Mutations in an antibody Fv designed against a HIT protein

The target was the cell-cycle regulation histidine triad (HIT) protein from Bacillota.

Target sequence: MSNNDNCVFCNPENEKRQNEILSNESCIFFQMPQEILIGSGLIVPRRHRVNVFELTDKEWNDTFSLVKEVKEHLDRLHNPDGYNLQWNTNGAAGQHLFHSHLHVIPRFVDEPLVGKDLRSFLGKEDNRRKSVV

Starting Fv, with heavy (HC) and light (LC) chains each numbered sequentially: VH: QVQLVQSGAEVKKPGSSVKVSCKASGGSIEYTAIHWVRQAPGQGLEYLGYILFYDGFANYNEKFKGRVTITADKSTSTAYMELSSLRSEDTAVYYCARSDYNSEDYGIDYWGQGTMVTVSS VL: DVVMTQSPLSLPVTLGQPASISCRSSQSLLNEFGDYALYWFQQRPGQSPRRLIYKASNRFSGVPDRFSGSGSGTDFTLKISRVEAEDVGVYYCMQAVELRHTFGQGTKLEIK

Co-folded model of the target and the binder:
Amino acid sequence: MSNNDNCVFCNPENEKRQNEILSNESCIFFQMPQEILIGSGLIVPRRHRVNVFELTDKEWNDTFSLVKEVKEHLDRLHNPDGYNLQWNTNGAAGQHLFHSHLHVIPRFVDEPLVGKDLRSFLGKEDNRRKSVV
Amino acid sequence: QVQLVQSGAEVKKPGSSVKVSCKASGGSIEYTAIHWVRQAPGQGLEYLGYILFYDGFANYNEKFKGRVTITADKSTSTAYMELSSLRSEDTAVYYCARSDYNSEDYGIDYWGQGTMVTVSS
Amino acid sequence: DVVMTQSPLSLPVTLGQPASISCRSSQSLLNEFGDYALYWFQQRPGQSPRRLIYKASNRFSGVPDRFSGSGSGTDFTLKISRVEAEDVGVYYCMQAVELRHTFGQGTKLEIK
């Protein structure tokens, strides 16, 4: 089975703007220039897996190992005050790239949105489901 | 070479519905989004919504929610936009457009030829 | 939704002279790949829109080099170095920081 040629994460060497920082046997951490989310990046499996639920046990364990290395790396470079770790699965959850990617997002106490997370925005009354009473 | 071919022009009465098709060819469909955009005579572009071929998830401009339904058929590489309860102000050219959302670029790269929908009383 | 605001809305230009179109967004268009997800389209009279610029500054294949894009953050510009007769039409900017796109109002370029 050949790689998906349209998938940027299946062929990382072909993309100049992606910067492979760290990796292990099953996974790669990419980081791209950021103006607002300083130090953020993505951990992806080398194999094309659509979402986190399609990861093999090996890929899952390698993701966990790599995220710890990434944290140590980002701690040294940016000294963040916290992290968000996030997958989005399917379009309803905002997944737009169907190659599994774990967002690693350093957070800083001087952010205007300090202390805000996904629930702070999704849990508002205007997001109440229309089909459930 | 990617192409988007839309169904032909339609003349409709107020209160009826129209369904416009958009067939994509010349590329992989799996990670394609089809966007629907309309343009009333002499006016700018107005976004209606999109659909993802991968999982069938559709998202709509709130202005049209309840009147617009966007669907897709992977087996024919065709997306559909249906607008119900037509009014004279729905008279417009309806465009489909695509993006390849598994690349680094979510933007529109190709447009269909447009479908004129005329709603006359 | 991300609001896109173009100026000017009408742009009369003498043949061979430069033209410049501004586009502003209500929020940063920087995406997770480090690109500004700002697109420009040209719509000639009676035609569907055609692609010009992707990611703020990159010309699509087949677009003449007299077209250039620039900008960052919330402020972007399309320039035509020397306007030709075939450049008449309406120019739209569009954000693609998310799949639910939004457009500027359009700038009508005319030869005076």

All structures and effects of mutation were computed predictions, and none was measured.

1. The first mutant changed LC asparagine 31 to aspartate, in CDR-L1. The starting design had no reliable placement on the target, so the asparagine's contacts were unknown. Predicted binding was essentially unaffected, and the starting design remained the current lead. The mutant's placement was also uncertain.

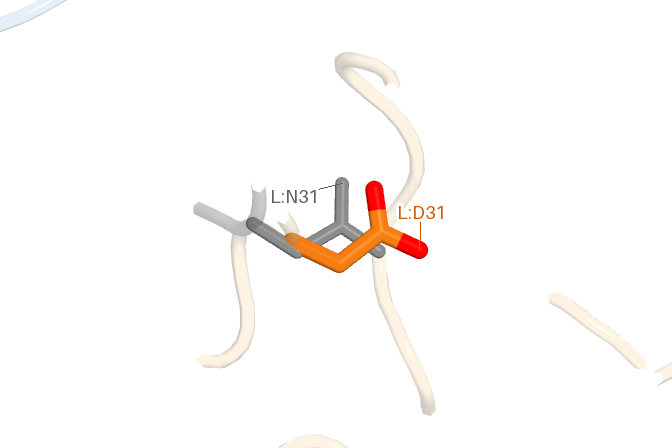
LC asparagine 31 (gray) to aspartate (orange), with target residues, blue in other close-ups, too distant to be drawn. Here and below, any dashes link polar atoms that lie close in one sampled model; the discussion ignores those that don't recur across predictions.

2. HC tyrosine 31, a CDR-H1 residue whose partners were likewise unknown, was mutated to threonine. Given this change, binding was expected to diminish, and the mutant was dropped. Neither complex was modelled well enough to show why.

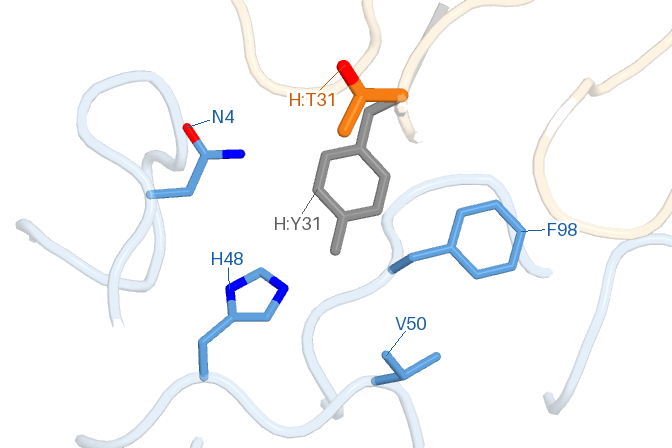
HC tyrosine 31 to threonine, with target Asn4, His48, Val50 and Phe98.

3. HC tyrosine 106, in CDR-H3 and also without assignable contacts, became leucine. The predicted effect on binding was favorable, and this mutant became the current lead. The Fv now had a credible placement, with HC Leu106 against target His96. The smaller hydrophobic side chain may have fitted that target loop more easily.

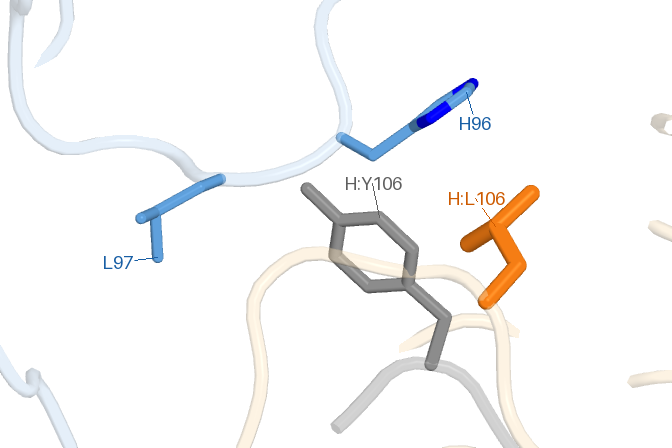
HC tyrosine 106 to leucine, with target His96 and Leu97.

4. This mutant combined HC tyrosine 101 to glutamine, in CDR-H3, with LC asparagine 58 to aspartate, in CDR-L2. The tyrosine had only grazed target Asn6 and Leu97, and the asparagine had no consistent target partner. The computed verdict was an improved binder, and both mutations were kept. HC Gln101 hydrogen-bonded to the backbone of target His96 and lay against Phe98. HC Asn102 gained a backbone hydrogen bond with target Val8, HC Tyr31 bonded to target His48, and a like-charge approach between HC Lys65 and target Lys130 disappeared, though some packing was also lost. Since LC Asp58 made no lasting contact, the glutamine more plausibly drove the rearrangement, but this mutant could not separate them.

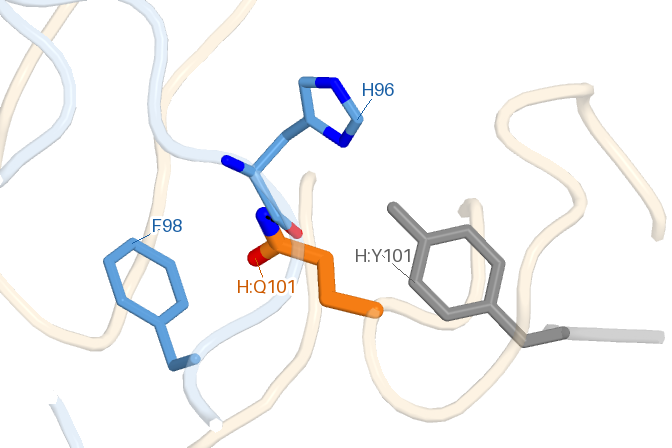
HC tyrosine 101 to glutamine, with target His96 and Phe98 and the previous binder superimposed on the new pose.

5. HC asparagine 102 to leucine was examined next. This CDR-H3 asparagine had hydrogen-bonded to target Asn4, touched Asn6 and paired its backbone with that of Val8. Predicted binding was enhanced, and the leucine was carried forward. It kept the backbone bond and rested against target Asn4, Asn6 and Cys7, suggesting that nonpolar packing suited this N-terminal loop. HC Gln101 gained a backbone bond with target Phe98, HC Tyr31 exchanged its hydrogen bond for contact with target Val50, and LC Leu30 reached target Gln34.

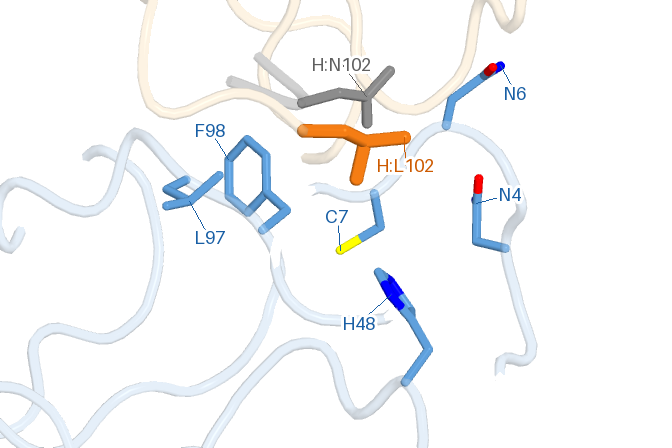
HC asparagine 102 to leucine, with target residues including Asn4, Asn6 and Cys7.

6. LC leucine 99, which lay against target His96 from CDR-L3, was mutated to asparagine. Given this change, binding was expected to be about the same, and the current lead stood. The asparagine only brushed the histidine, suggesting that the leucine's contact had contributed little.

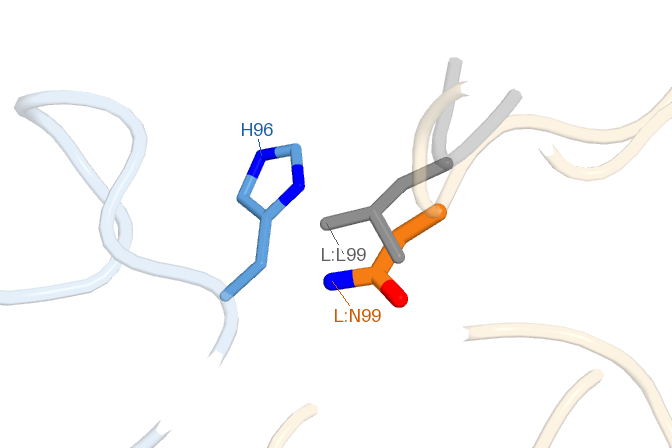
LC leucine 99 to asparagine, with target His96.

7. The same LC leucine 99, still against target His96, became serine. There was no appreciable predicted effect on binding, and leucine stayed. Serine scarcely reached the histidine, so a second polar residue had given up that packing at little apparent cost.

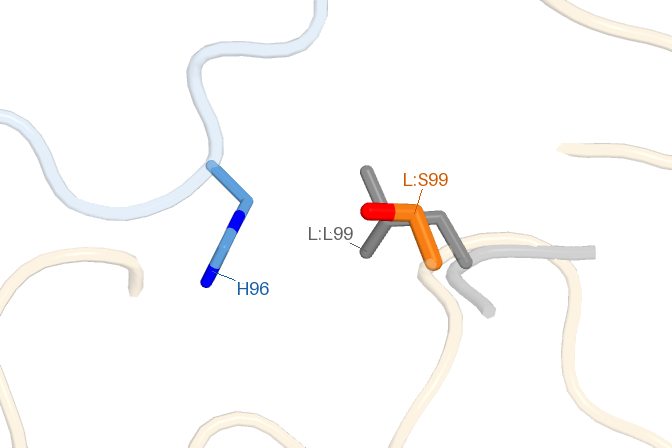
LC leucine 99 to serine, with target His96.

8. HC phenylalanine 57, a CDR-H2 residue covering target Gly91 and Ala92, became tryptophan. The computed verdict was an impaired binder, which was set aside. Tryptophan touched the same residues, so the contacts did not explain the loss. Its larger ring may have fitted less well so near the target backbone.

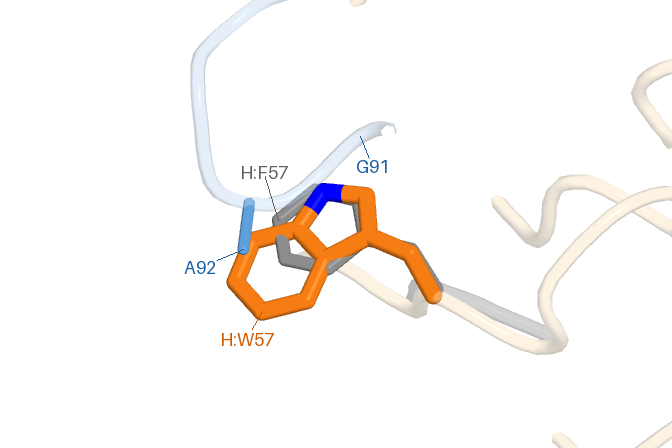
HC phenylalanine 57 to tryptophan, with target Gly91 and Ala92.

9. HC tyrosine 31 to methionine and HC leucine 102 to isoleucine were examined together. The tyrosine had contacted target Val50 and Phe98, while the leucine had lain along Asn4, Asn6 and Cys7 and bonded to the Val8 backbone. Predicted binding was greatly diminished, and neither mutation was kept. HC Met31 retained only target Phe98, HC Ile102 lost the backbone bond and most of its packing, and LC Tyr36 left target Glu35. Isoleucine's branching near the backbone may have disturbed CDR-H3, but either mutation could have been responsible.

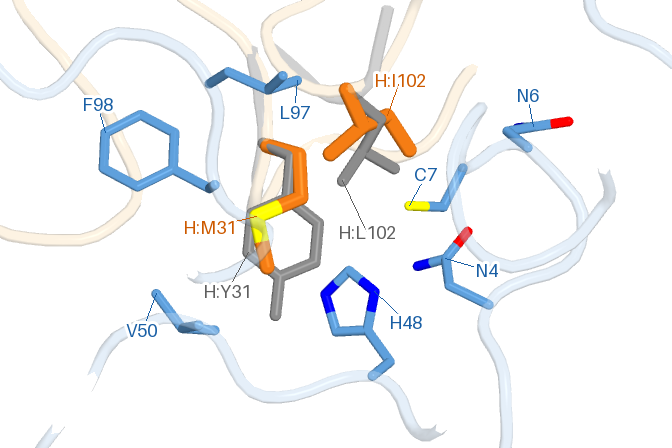
HC leucine 102 to isoleucine and HC tyrosine 31 to methionine, with target residues including Asn6, Cys7, Val50 and Phe98.

10. This mutant paired HC glutamine 101 to tyrosine with LC leucine 99 to glutamine. HC Gln101 had held target Phe98 through packing and a backbone bond, and LC Leu99 had touched target His96. Given both changes, far weaker binding was expected, and the current lead stood. The new residues preserved those contacts, and HC Tyr101 also reached target His96, so the contacts left the drop unexplained.

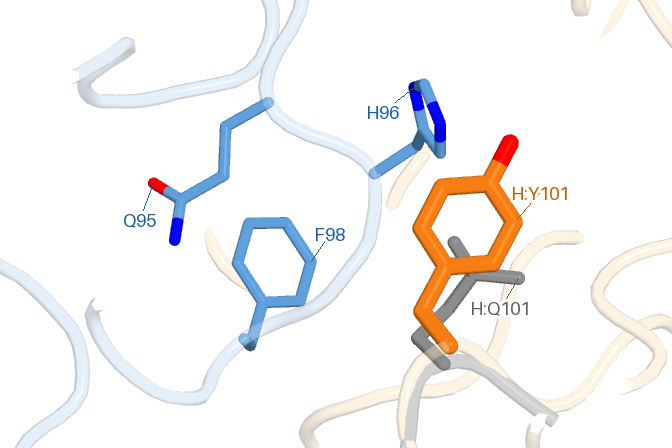
HC glutamine 101 to tyrosine, with target Gln95, His96 and Phe98.

11. HC tyrosine 31 to threonine was combined with LC leucine 30 to isoleucine, in CDR-L1. The tyrosine had spanned target Val50 and Phe98, and the leucine target Gln34 and Glu35. The predicted effect was strongly unfavorable, and both were discarded. HC Thr31 merely skimmed target Asn4, while LC Ile30 kept only target Glu35. Threonine was probably too short to replace the ring, consistent with mutant 2, although the isoleucine may have shared the blame.

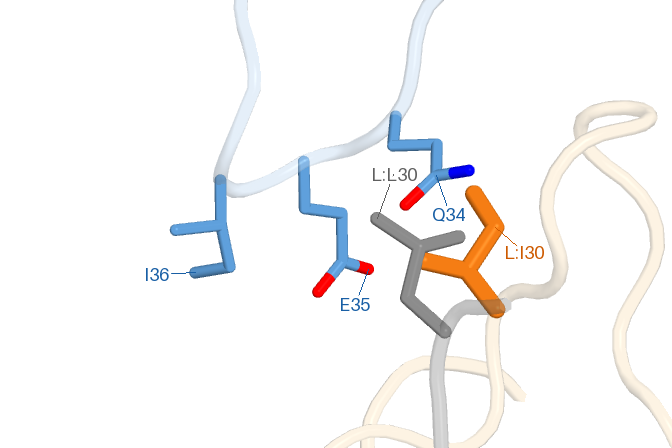
LC leucine 30 to isoleucine, with target Gln34, Glu35 and Ile36.

12. HC leucine 102, which engaged target Asn4, Asn6, Cys7 and Val8, became aspartate. The computed verdict was a weaker binder, so leucine remained. The aspartate made no stable contact, the backbone bond from HC Gln101 to target Phe98 broke, and LC Tyr36 lost target Glu35. The cost of burying a charge may have kept this residue off the target.

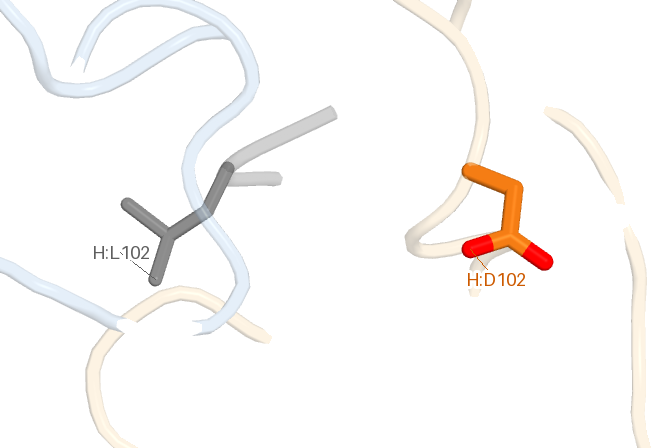
HC leucine 102 to aspartate, with the previous binder superimposed on the new pose and no target residue near enough to draw.

13. LC leucine 99 to phenylalanine was then examined, at the position touching target His96. Modelled binding was enhanced, and this mutant became the current lead. LC Phe99 kept that contact, while HC Tyr50 and HC Leu52 closed against the same histidine, the tyrosine adding a hydrogen bond. The aromatic ring may have helped seat the histidine between the chains, as leucine, asparagine and serine apparently had not.

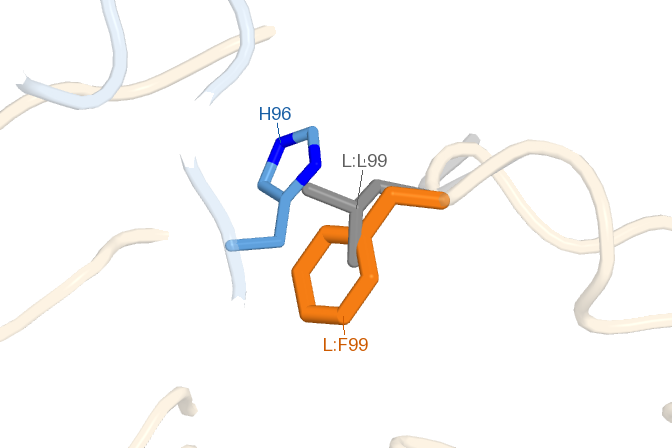
LC leucine 99 to phenylalanine, with target His96.

14. HC aspartate 55, in CDR-H2, became asparagine. The aspartate had touched target Asn90 and hydrogen-bonded to the Gly91 backbone. Given this mutation, diminished binding was expected, and it was not retained. Asparagine lost the bond and only grazed both residues, perhaps because a neutral amide accepts a backbone hydrogen bond less strongly than a carboxylate.

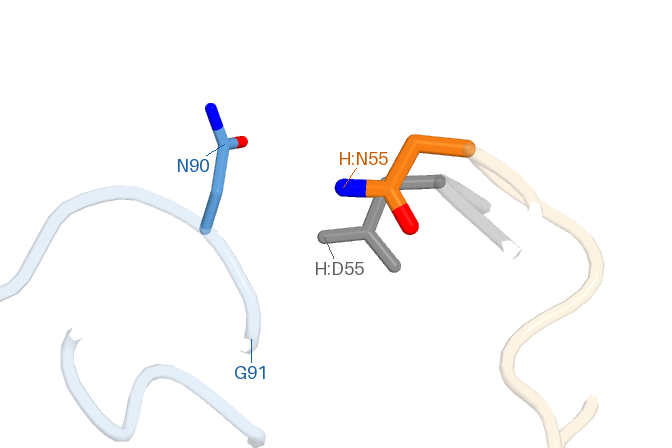
HC aspartate 55 to asparagine, with target Asn90 and Gly91.

15. HC leucine 102, now against target Asn6 and Cys7 and backbone-bonded to Val8, was returned to asparagine. The predicted effect was unfavorable, and leucine stayed. Asparagine kept the target Cys7 and Val8 contacts but lost Asn6, again suggesting that leucine fitted this loop better.

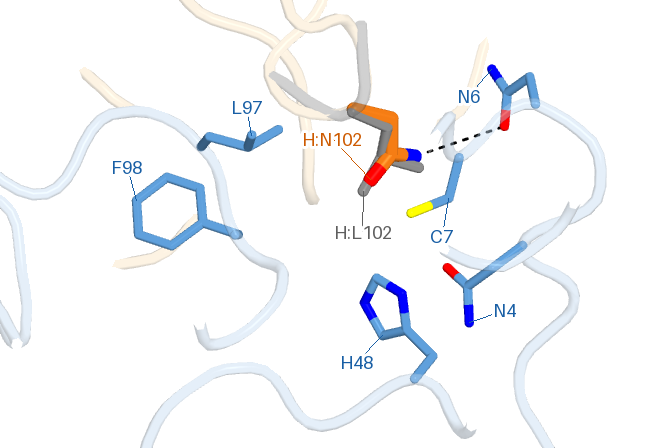
HC leucine 102 to asparagine, with target residues including Asn4, Asn6 and Cys7.

16. HC glutamine 101 was mutated to tyrosine on its own. The glutamine had bonded to the backbones of target His96 and Phe98 and rested against the latter. The computed verdict was a severely impaired binder, and glutamine was retained. The tyrosine lay instead against target Asn6 and Cys7, HC Glu104 met target Phe9 and Leu97, and HC Tyr50 and HC Leu52 released target His96. This isolated the glutamine's importance, which probably came from a slim polar side chain fitting along the target backbone.

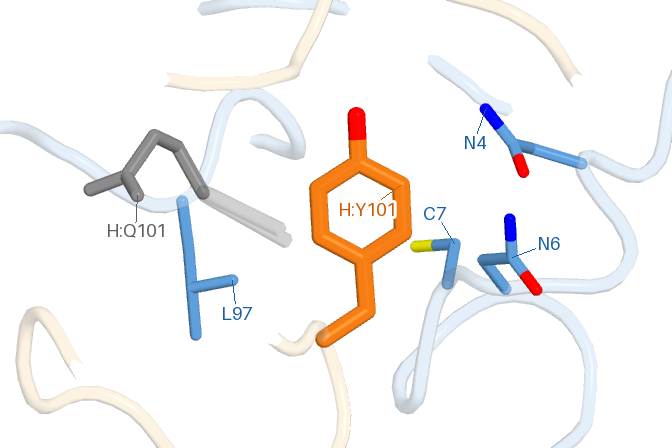
HC glutamine 101 to tyrosine, with target Asn4, Asn6, Cys7 and Leu97 and the previous binder superimposed on the new pose.

17. HC phenylalanine 57 to tyrosine was examined with HC leucine 102 to asparagine. The phenylalanine had covered target Gly91 and Ala92, and the leucine had engaged target Asn6, Cys7 and Val8. Predicted binding was diminished, and neither mutation was kept. Those contacts all survived, and HC Asn102 added a hydrogen bond to target Asn4, so contacts offered no explanation. Mutant 15 suggested that the asparagine could suffice, leaving the tyrosine's effect unknown.

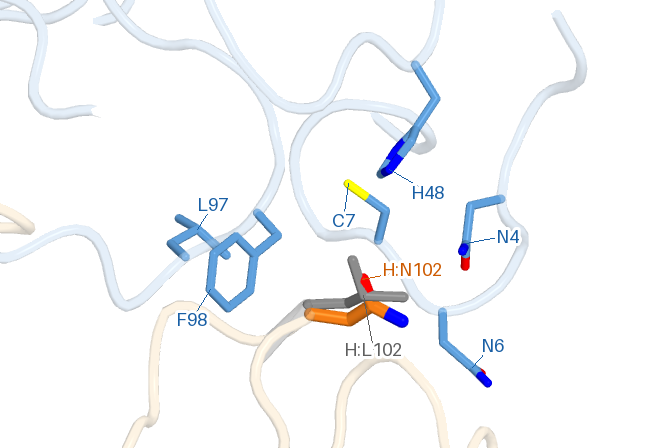
HC leucine 102 to asparagine, with target residues including Asn4, Asn6, Cys7 and Phe98.

Mutant 13 was the best overall and was predicted to bind far better than the starting design. It carried HC Gln101, HC Leu102, HC Leu106, LC Asp58 and LC Phe99, and its interface was confidently modelled.

Final sequence: VH: QVQLVQSGAEVKKPGSSVKVSCKASGGSIEYTAIHWVRQAPGQGLEYLGYILFYDGFANYNEKFKGRVTITADKSTSTAYMELSSLRSEDTAVYYCARSDQLSEDLGIDYWGQGTMVTVSS VL: DVVMTQSPLSLPVTLGQPASISCRSSQSLLNEFGDYALYWFQQRPGQSPRRLIYKASDRFSGVPDRFSGSGSGTDFTLKISRVEAEDVGVYYCMQAVEFRHTFGQGTKLEIK

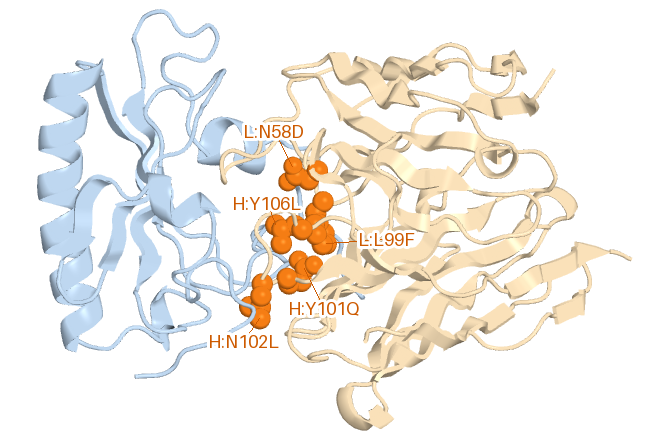
The final complex, with the target pale blue, the binder pale orange and the mutated side chains as orange spheres.

The predictions favored a binder centered on the target loop from His96 to Phe98, with glutamine at HC 101 bonding to its backbone, leucine at HC 106 alongside, and phenylalanine at LC 99 joining HC Tyr50 and HC Leu52 around the histidine. Around that center, they favored leucine at HC 102 against the target's N-terminal loop, tyrosine at HC 31 over target Val50 and Phe98, and aspartate at HC 55 with phenylalanine at HC 57 along target Asn90 to Ala92. LC Ser28, Leu30 and Tyr36 met target Glu35, though none was tested alone. The mutations to avoid were tyrosine at HC 101, asparagine or aspartate at HC 102, threonine at HC 31, asparagine at HC 55 and tryptophan at HC 57. Methionine at HC 31 and isoleucine at HC 102 or LC 30 remained suspect, having appeared only in double mutants.